# Edits to a minibinder against a Rhizoctonia solani DRBM domain-containing protein

The target was a DRBM domain-containing protein from Rhizoctonia solani.

Target sequence: MPSNNIWTLRIDPAKNNWLEKLNEWAQIFKTSVDWEVISSTNEDKQIVHSAIPTIRGIRMSDCTGYGSSKKAAKNDAAKKLSDQERLVRYN

Starting binder sequence: SREQELYIKNIIKKTRQLQGLRAKLAGAGGATARSIQEDIDDVEENIEILTTQLTEAIMRAIAAQ

Co-folded model of the target and the binder:
């Protein structure tokens, strides 16, 4: 039975819009997600971004997202935040 | 070198992407234009990173001669 406090993001599978839904959660509960983005290159010298979320001063490095764009990296992190049940209702 | 060739290949790819974004921006307004501009800024930053890495790779190769 899931905790009554846990907020699971509900995305449109056609849009894969995890980041959009995370921003909606933040707006509903009047909080913010701060991002630390690190850009690097892989073995094929392609740009890879990592995005580490911080919520209410808690840096969640275990929910780091990766992607070929900053938006994609943040979207990946948003999915991990939801999958790992790190999002809660604040009242 | 292979490293230099990969950087050049990826810079060319990003430059083509940037040209496409600039063409889209010319026909856009409002929120769509702001979103395209953010994408342009990201691609420009990526080209700068790749160019810096290519320059460093060239300088390493010169220093090794």
């Amino acid at each position: 039975m899931p905790s009554n406090n846990i907020w699971t993001l509900r995305i449109d599978p056609a849009k894969n819009n995890w980041l959009e839904k995370l921003n909606e959660w933040a707006q509903i509960f009047k909080t913010s997600v701060d991002w630390e983005v690190i850009s690097s290159t892989n073995e094929d010298k392609q740009i890879v971004h990592s995005a580490i979320p911080t919520i209410r001063g808690i840096r969640m490095s275990d929910c780091t997202g990766y992607g070929s764009s900053k938006k994609a990296a943040k979207n990946d992190a948003a999915k991990k935040l939801s999958d790992q049940e790190r999002l809660v209702r604040y009242n | 070198s292979r490293e230099q060739e990969l950087y050049i290949k990826n810079i060319i790819k990003k430059t083509r992407q940037l040209q496409g974004l600039r063409a889209k921006l010319a026909g856009a307004g409002g929120a769509t234009a702001r979103s395209i501009q953010e994408d342009i800024d990201d691609v420009e930053e990526n080209i700068e990173i790749l160019t810096t890495q290519l320059t460093e790779a060239i300088m390493r190769a010169i220093a090794a001669q």

All structures, and every gain, loss or lack of change in binding, were computed rather than measured.

## Mutant 1: aspartate in place of Glu45, valine in place of Leu50

Predicted binding was greatly reduced against the starting design, the first reference. In the binder's second helix, Glu45 had formed a salt bridge with target Lys70, and Leu50 had rested against target Ile47. The mutant could not be placed reliably on the target. Both replacements were shorter and may have fallen short of their partners.

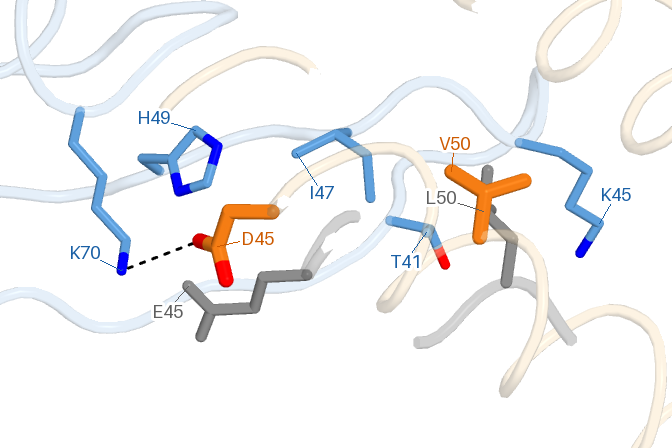
Valine in place of Leu50 and aspartate in place of Glu45 near target Ile47 and Lys70, with old side chains gray, new ones orange and target residues blue. Each close-up shows one of several predicted models, with close polar atoms joined by dashes; the text follows the consensus of the predictions, so the two can differ.

## Mutant 2: glutamine in place of Glu3, leucine in place of Asn46

This mutant was a far poorer predicted binder, with no dependable bound arrangement. Glu3, in the binder's first helix, had made a salt bridge with target Lys45, while Asn46, in the second, had touched target Ile47. The edits removed a charge and made a polar position hydrophobic, but their effects could not be separated.

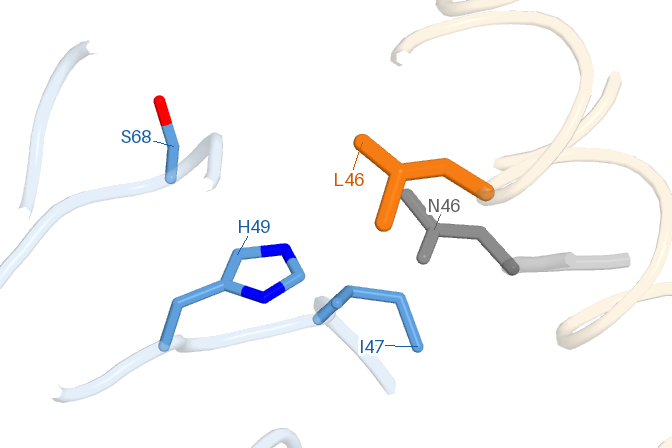
Leucine in place of Asn46, with target Ile47, His49 and Ser68.

## Mutant 3: aspartate in place of Leu6, aspartate in place of Ser35

Predicted binding was reduced, and the binder's position became uncertain. Its Leu6 had lain against target Asp44 and Lys45, whereas its Ser35 had only grazed target Lys71. Trading leucine's nonpolar surface for a negative charge beside Asp44 was plausibly unfavorable.

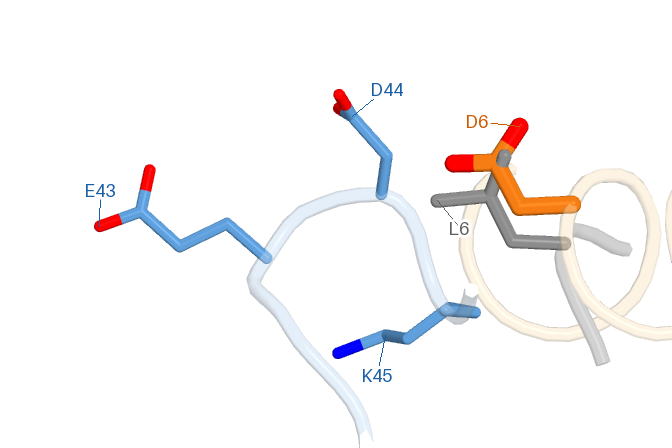
Aspartate in place of Leu6, with target Glu43, Asp44 and Lys45.

## Mutant 4: arginine in place of Glu3, threonine in place of Leu50

The mutant was predicted to bind much more weakly and yielded no trustworthy complex. Arginine put a positive charge where the binder had paired with target Lys45, and threonine offered target Ile47 a smaller, more polar neighbor. Either could have been responsible.

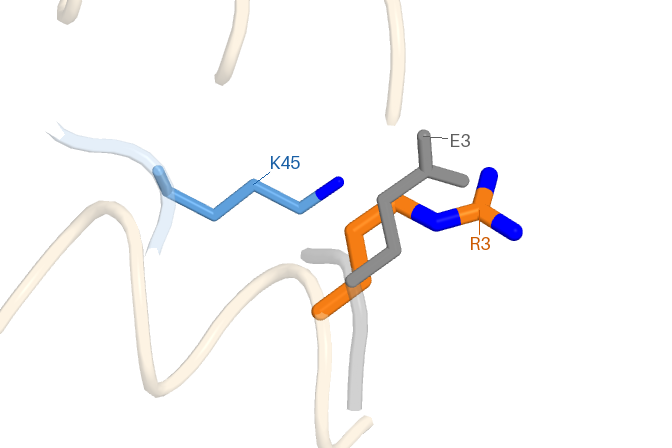
Arginine in place of Glu3, with target Lys45.

## Mutant 5: threonine in place of Asn10, tryptophan in place of Glu45

A poorer predicted binder resulted, again without a reliable placement. Asn10, in the binder's first helix, had hydrogen-bonded to the backbone of target Asp44 and Lys45 and contacted target Gln46. Threonine may have lacked the reach for this, and tryptophan could not reproduce the salt bridge to target Lys70.

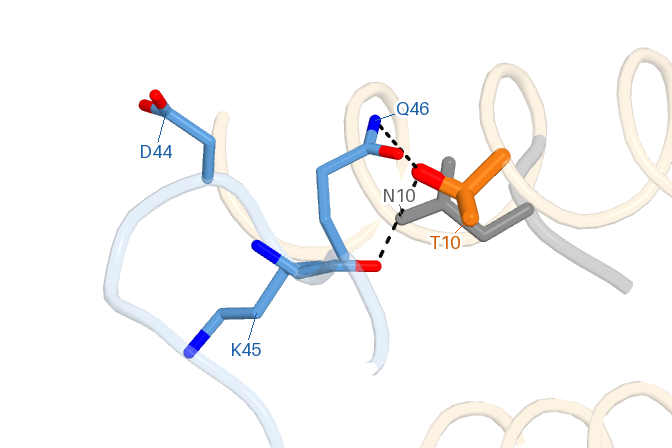
Threonine in place of Asn10, with target Asp44, Lys45 and Gln46.

## Mutant 6: threonine in place of Lys14, tyrosine in place of Asp39

Predicted binding was essentially unchanged, and the reference was kept. The binder's Lys14 had just brushed target Ser68, and threonine made no lasting contact. Tyrosine leaned on target Lys71 where Asp39 had formed a salt bridge, while binder Asn46 gained a hydrogen bond to the Ser68 backbone. These gains may have offset the lost charge pair.

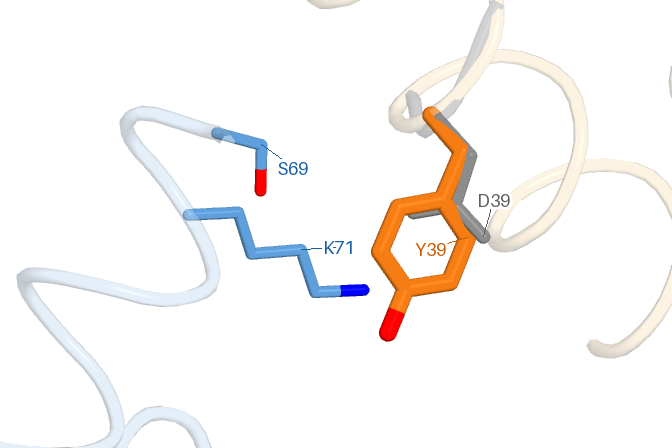
Tyrosine in place of Asp39, with target Ser69 and Lys71 and the old binder superimposed on the new pose.

## Mutant 7: aspartate in place of Asn10, glutamate in place of Asp42

Predicted binding was sharply reduced, leaving no credible complex. Aspartate kept the shape of binder Asn10 but lacked its amide hydrogen-bond donor, and brought a negative charge near target Asp44. Glutamate lengthened a side chain that had sat against target Lys70. Neither conservative-looking edit was tested alone.

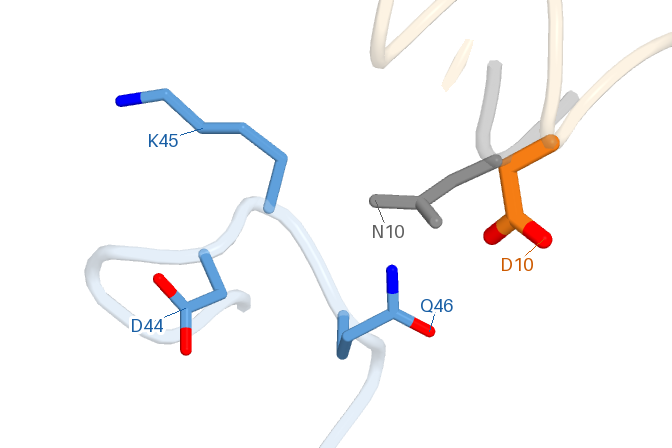
Aspartate in place of Asn10, with target Asp44, Lys45 and Gln46.

## Mutant 8: arginine in place of Asn10, tyrosine in place of Asp42

This was a much poorer predicted binder, and how it would sit on the target was unresolved. Both edits added bulk where compact side chains had met the target, at the Asp44–Lys45 backbone and at Lys70. The larger residues may have fitted poorly there.

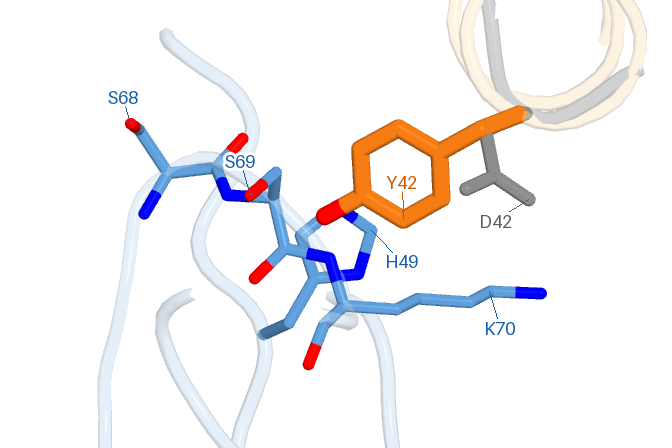
Tyrosine in place of Asp42, overlaid on the earlier design's pose, with target His49, Ser68, Ser69 and Lys70.

## Mutant 9: leucine in place of Ile49, glutamate in place of Gln53

Predicted binding was improved, and this mutant became the reference. In the binder's second helix, Leu49 kept isoleucine's contact with target Ile47 and also reached target Ser40. Glu53 hydrogen-bonded to target Thr41, where glutamine had made no consistent contact. Binder Asp42 also gained a salt bridge with target Lys70. Together, the edits appeared to extend the interface across the target's strands.

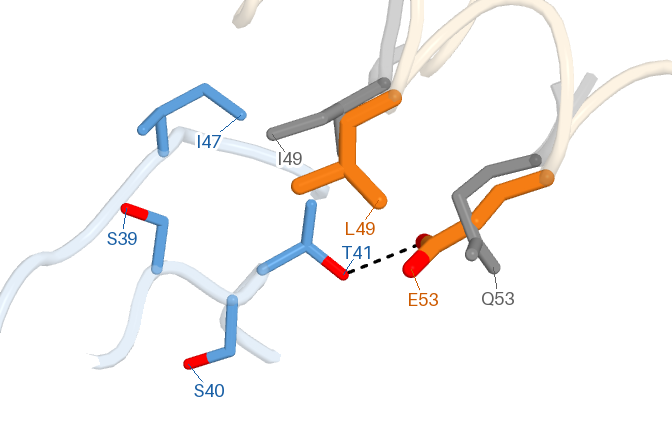
Leucine in place of Ile49 and glutamate in place of Gln53, with target Ser39, Ser40, Thr41 and Ile47.

## Mutant 10: glutamine in place of Glu45, aspartate in place of Glu53

Against the new reference, the mutant was predicted to bind far more weakly. Binder Gln45 made a hydrogen bond to target Lys70 instead of a salt bridge. Asp53 scarcely reached target Thr41, and binder Leu49 lost touch with target Ser40. Charge at position 45 and length at position 53 may both have mattered.

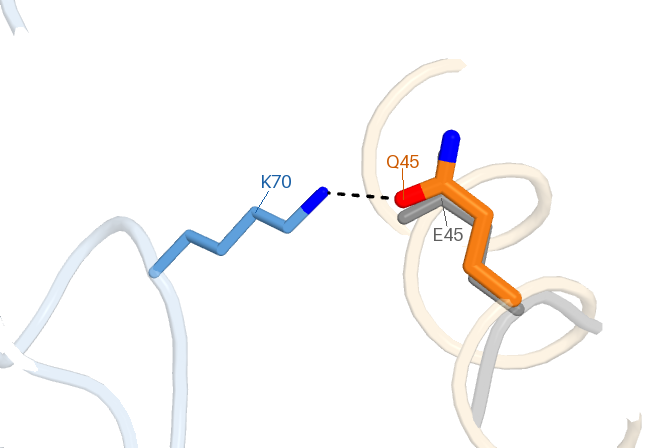
Glutamine in place of Glu45, with target Lys70.

## Mutant 11: aspartate in place of Glu3, proline in place of Asp39

Predicted binding stayed about level, so neither edit was retained. Binder Asp3 preserved the salt bridge to target Lys45, but Pro39 gave up the one to target Lys71. Binder Asp42 shifted from target Lys70 to Ser69, and Leu49 left target Ser40. In possible compensation, binder Glu45 settled against Lys70 and Asn46 hydrogen-bonded to target His49.

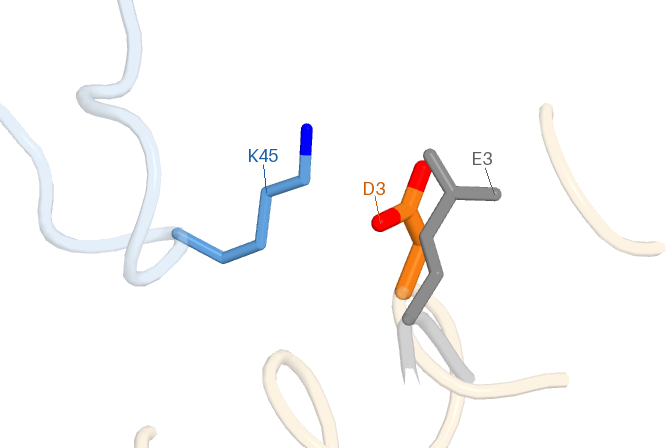
Aspartate in place of Glu3, with target Lys45.

## Mutant 12: glutamine in place of Glu3, serine in place of Asn46

The mutant was predicted to bind more tightly and became the reference. Binder Gln3 still lay along target Lys45, without the salt bridge, and Ser46 still touched target Ile47. Binder Ser35 gained a hydrogen bond from its own backbone to target Lys71, and Asp42 exchanged its salt bridge with target Lys70 for a bond to that residue's backbone.

The smaller serine may have let the second helix seat more closely. Because mutant 2 also carried Gln3, leucine at position 46 was the likelier cause of that earlier loss, although the two mutants had different references.

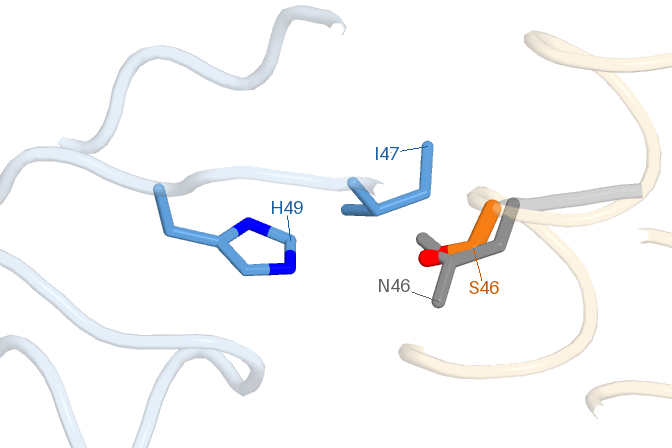
Serine in place of Asn46, with target Ile47 and His49.

## Mutant 13: tryptophan in place of Asp39, tryptophan in place of Glu53

Predicted binding was strongly reduced. Binder Trp53 spread over target Ser39, Ser40, Thr41 and Ile47 but lacked the hydrogen bond to Thr41. Trp39 no longer engaged target Lys71, and binder Ser35 and Asp42 lost their hydrogen bonds to Lys71 and Lys70. Broader nonpolar contact apparently did not make up for these polar interactions.

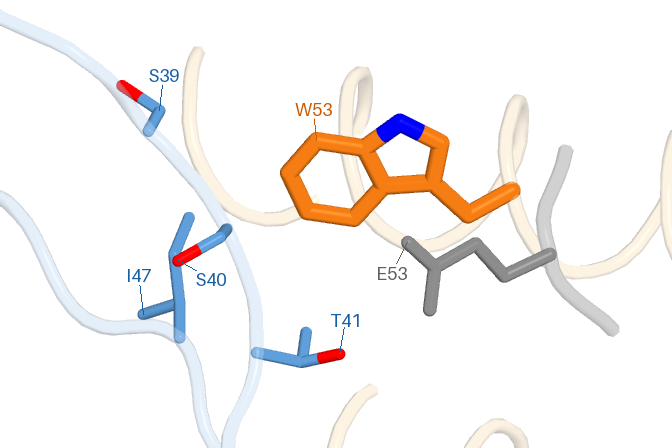
Tryptophan in place of Glu53, with target Ser39, Ser40, Thr41 and Ile47.

## Mutant 14: isoleucine in place of Glu38, isoleucine in place of Leu50

These edits gave a far poorer predicted binder. The salt bridge from binder Glu38 to target Lys71 disappeared, as did the bond from the backbone of binder Ser35. Ile50 only skimmed target Thr41, Lys45 and Ile47, suggesting that leucine's shape mattered as well as its hydrophobicity.

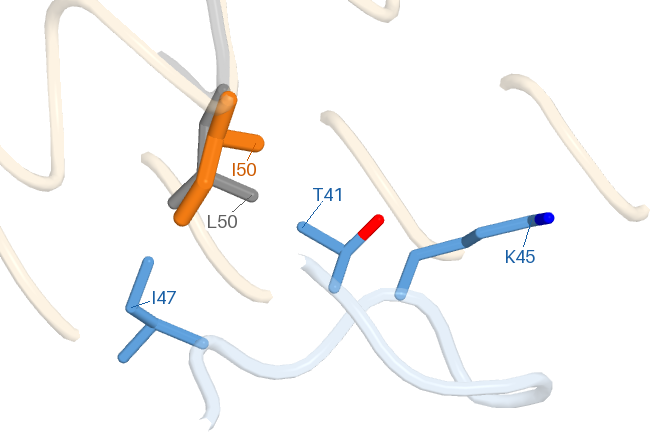
Isoleucine in place of Leu50, with target Thr41, Lys45 and Ile47.

## Mutant 15: arginine in place of Leu6, histidine in place of Asp39

Much weaker binding was predicted. Binder Arg6 kept leucine's contacts and added a hydrogen bond to the backbone of target Glu43, and Asp42 regained its salt bridge with target Lys70. However, His39 did not hold target Lys71, and binder Ser35 and Glu38 lost their bonds to it too. Those losses may have outweighed the gains.

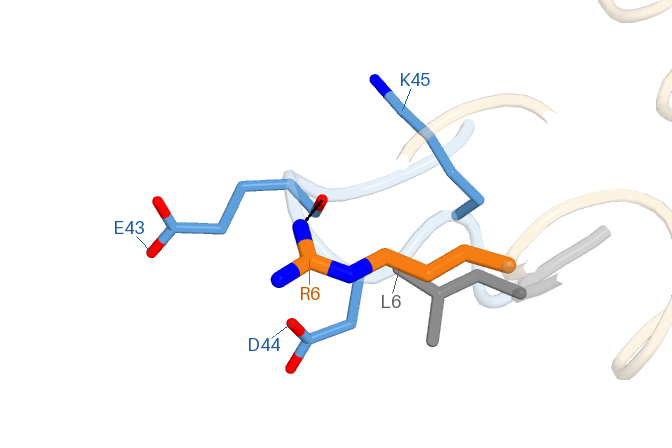
Arginine in place of Leu6, with target Glu43, Asp44 and Lys45.

## Mutant 16: glutamate in place of Tyr7, tyrosine in place of Glu38

Predicted binding was greatly reduced, and no dependable complex emerged. The edits removed the binder's aromatic ring from against target Lys45 and one of its salt bridges to target Lys71. Glutamate could in principle have paired with Lys45, but offered less surface to the lysine's hydrocarbon stem.

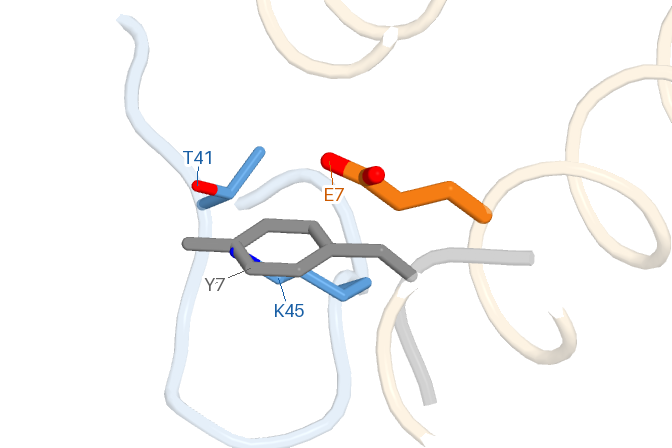
Glutamate in place of Tyr7, with target Thr41 and Lys45.

## Mutant 17: methionine in place of Leu50, glutamine in place of Glu53

The mutant was a much poorer predicted binder. Binder Met50 still met target Ile47, and Gln53 still hydrogen-bonded to target Thr41, although it no longer nestled against it. Such small contact changes did not explain the size of the loss.

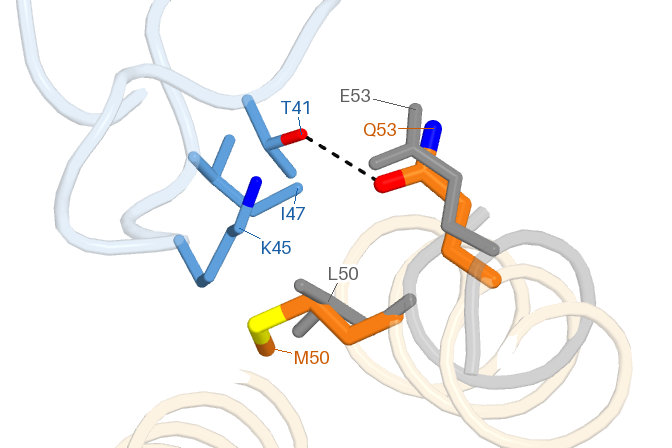
Methionine in place of Leu50 and glutamine in place of Glu53, with target Thr41, Lys45 and Ile47.

## Mutant 18: glutamine in place of Leu6, glutamine in place of Asn10

Here predicted binding was reduced by a wide margin. Binder Gln6 touched target Lys45 but no longer Asp44. Gln10 lay against target Lys45 and Gln46 without asparagine's backbone hydrogen bonds, perhaps because its amide sat too far out. The backbone of binder Ser35 also lost its bond to target Lys71.

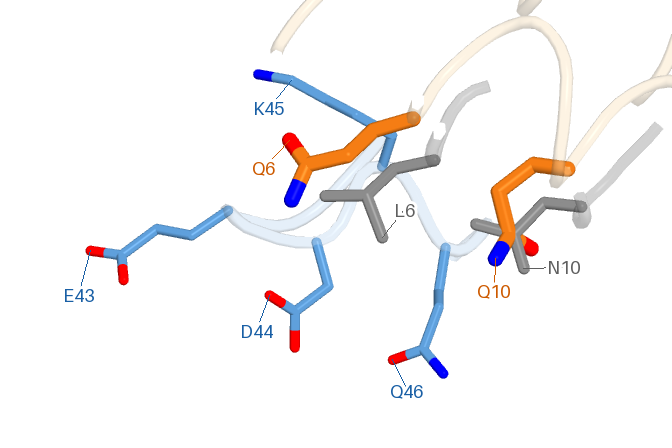
Glutamine in place of both Asn10 and Leu6, with target Glu43, Asp44, Lys45 and Gln46.

## Mutant 19: tyrosine in place of Asp39, isoleucine in place of Leu50

This mutant was predicted to bind far more weakly and could not be positioned with any certainty. The edits replaced the binder's side chains facing target Lys71 and Ile47. Tyr39 had been tolerated in mutant 6 and Ile50 had accompanied a loss in mutant 14, which pointed toward isoleucine. However, Asp39 may have mattered more in this reference.

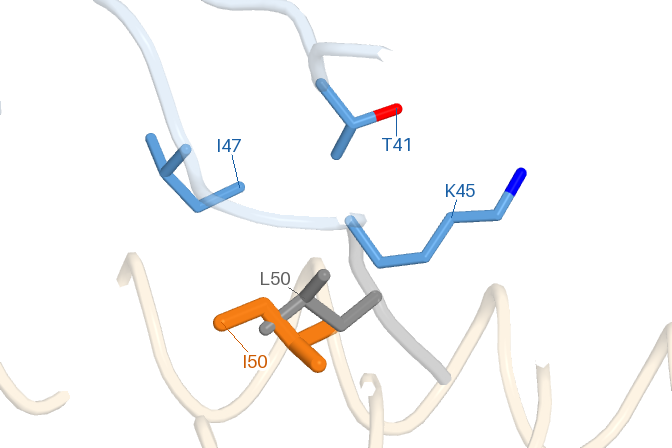
Isoleucine in place of Leu50, with target Thr41, Lys45 and Ile47.

## The resulting design and what the predictions favored

Mutant 12 was the best design overall, with a confidently modelled interface and far better predicted binding than the start. It carried glutamine in place of Glu3, serine in place of Asn46, leucine in place of Ile49 and glutamate in place of Gln53.

Final binder sequence: SRQQELYIKNIIKKTRQLQGLRAKLAGAGGATARSIQEDIDDVEESIELLTTELTEAIMRAIAAQ

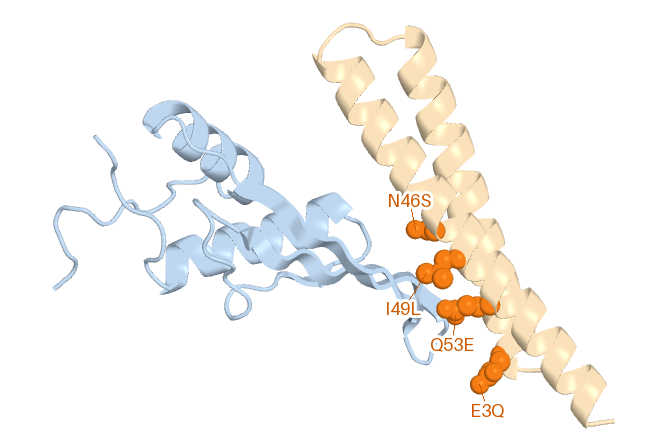
The whole final complex, with the target pale blue, the binder pale orange and side chains that differ from the start as orange spheres.

Every mutant paired its edits, so preferences at single positions remained inferences. On the binder's first helix, the predictions favored Leu6 and Tyr7 against target Lys45, and Asn10 for bonding to the backbone of target Asp44 and Lys45. Binder position 3 needed no negative charge.

Over the target's strands, they favored binder Leu49 and Leu50 around target Ile47, the small Ser46 beside them, and Glu53 reaching target Thr41. Opposite the target's helical Lys70 and Lys71, they favored an acidic binder face of Glu38, Asp39, Asp42 and Glu45, supported by hydrogen bonds from Ser35. Asp39 was replaceable in earlier references, but every replacement after mutant 12 accompanied a large predicted loss.

The predictions argued against replacing binder Leu6, Asn10, Leu50 or Glu45, even with similar residues, and against shortening or neutralizing Glu53. They also disfavored trading the binder's acidic side chains for bulk at the expense of its bonds to target Lys70, Lys71 and Thr41.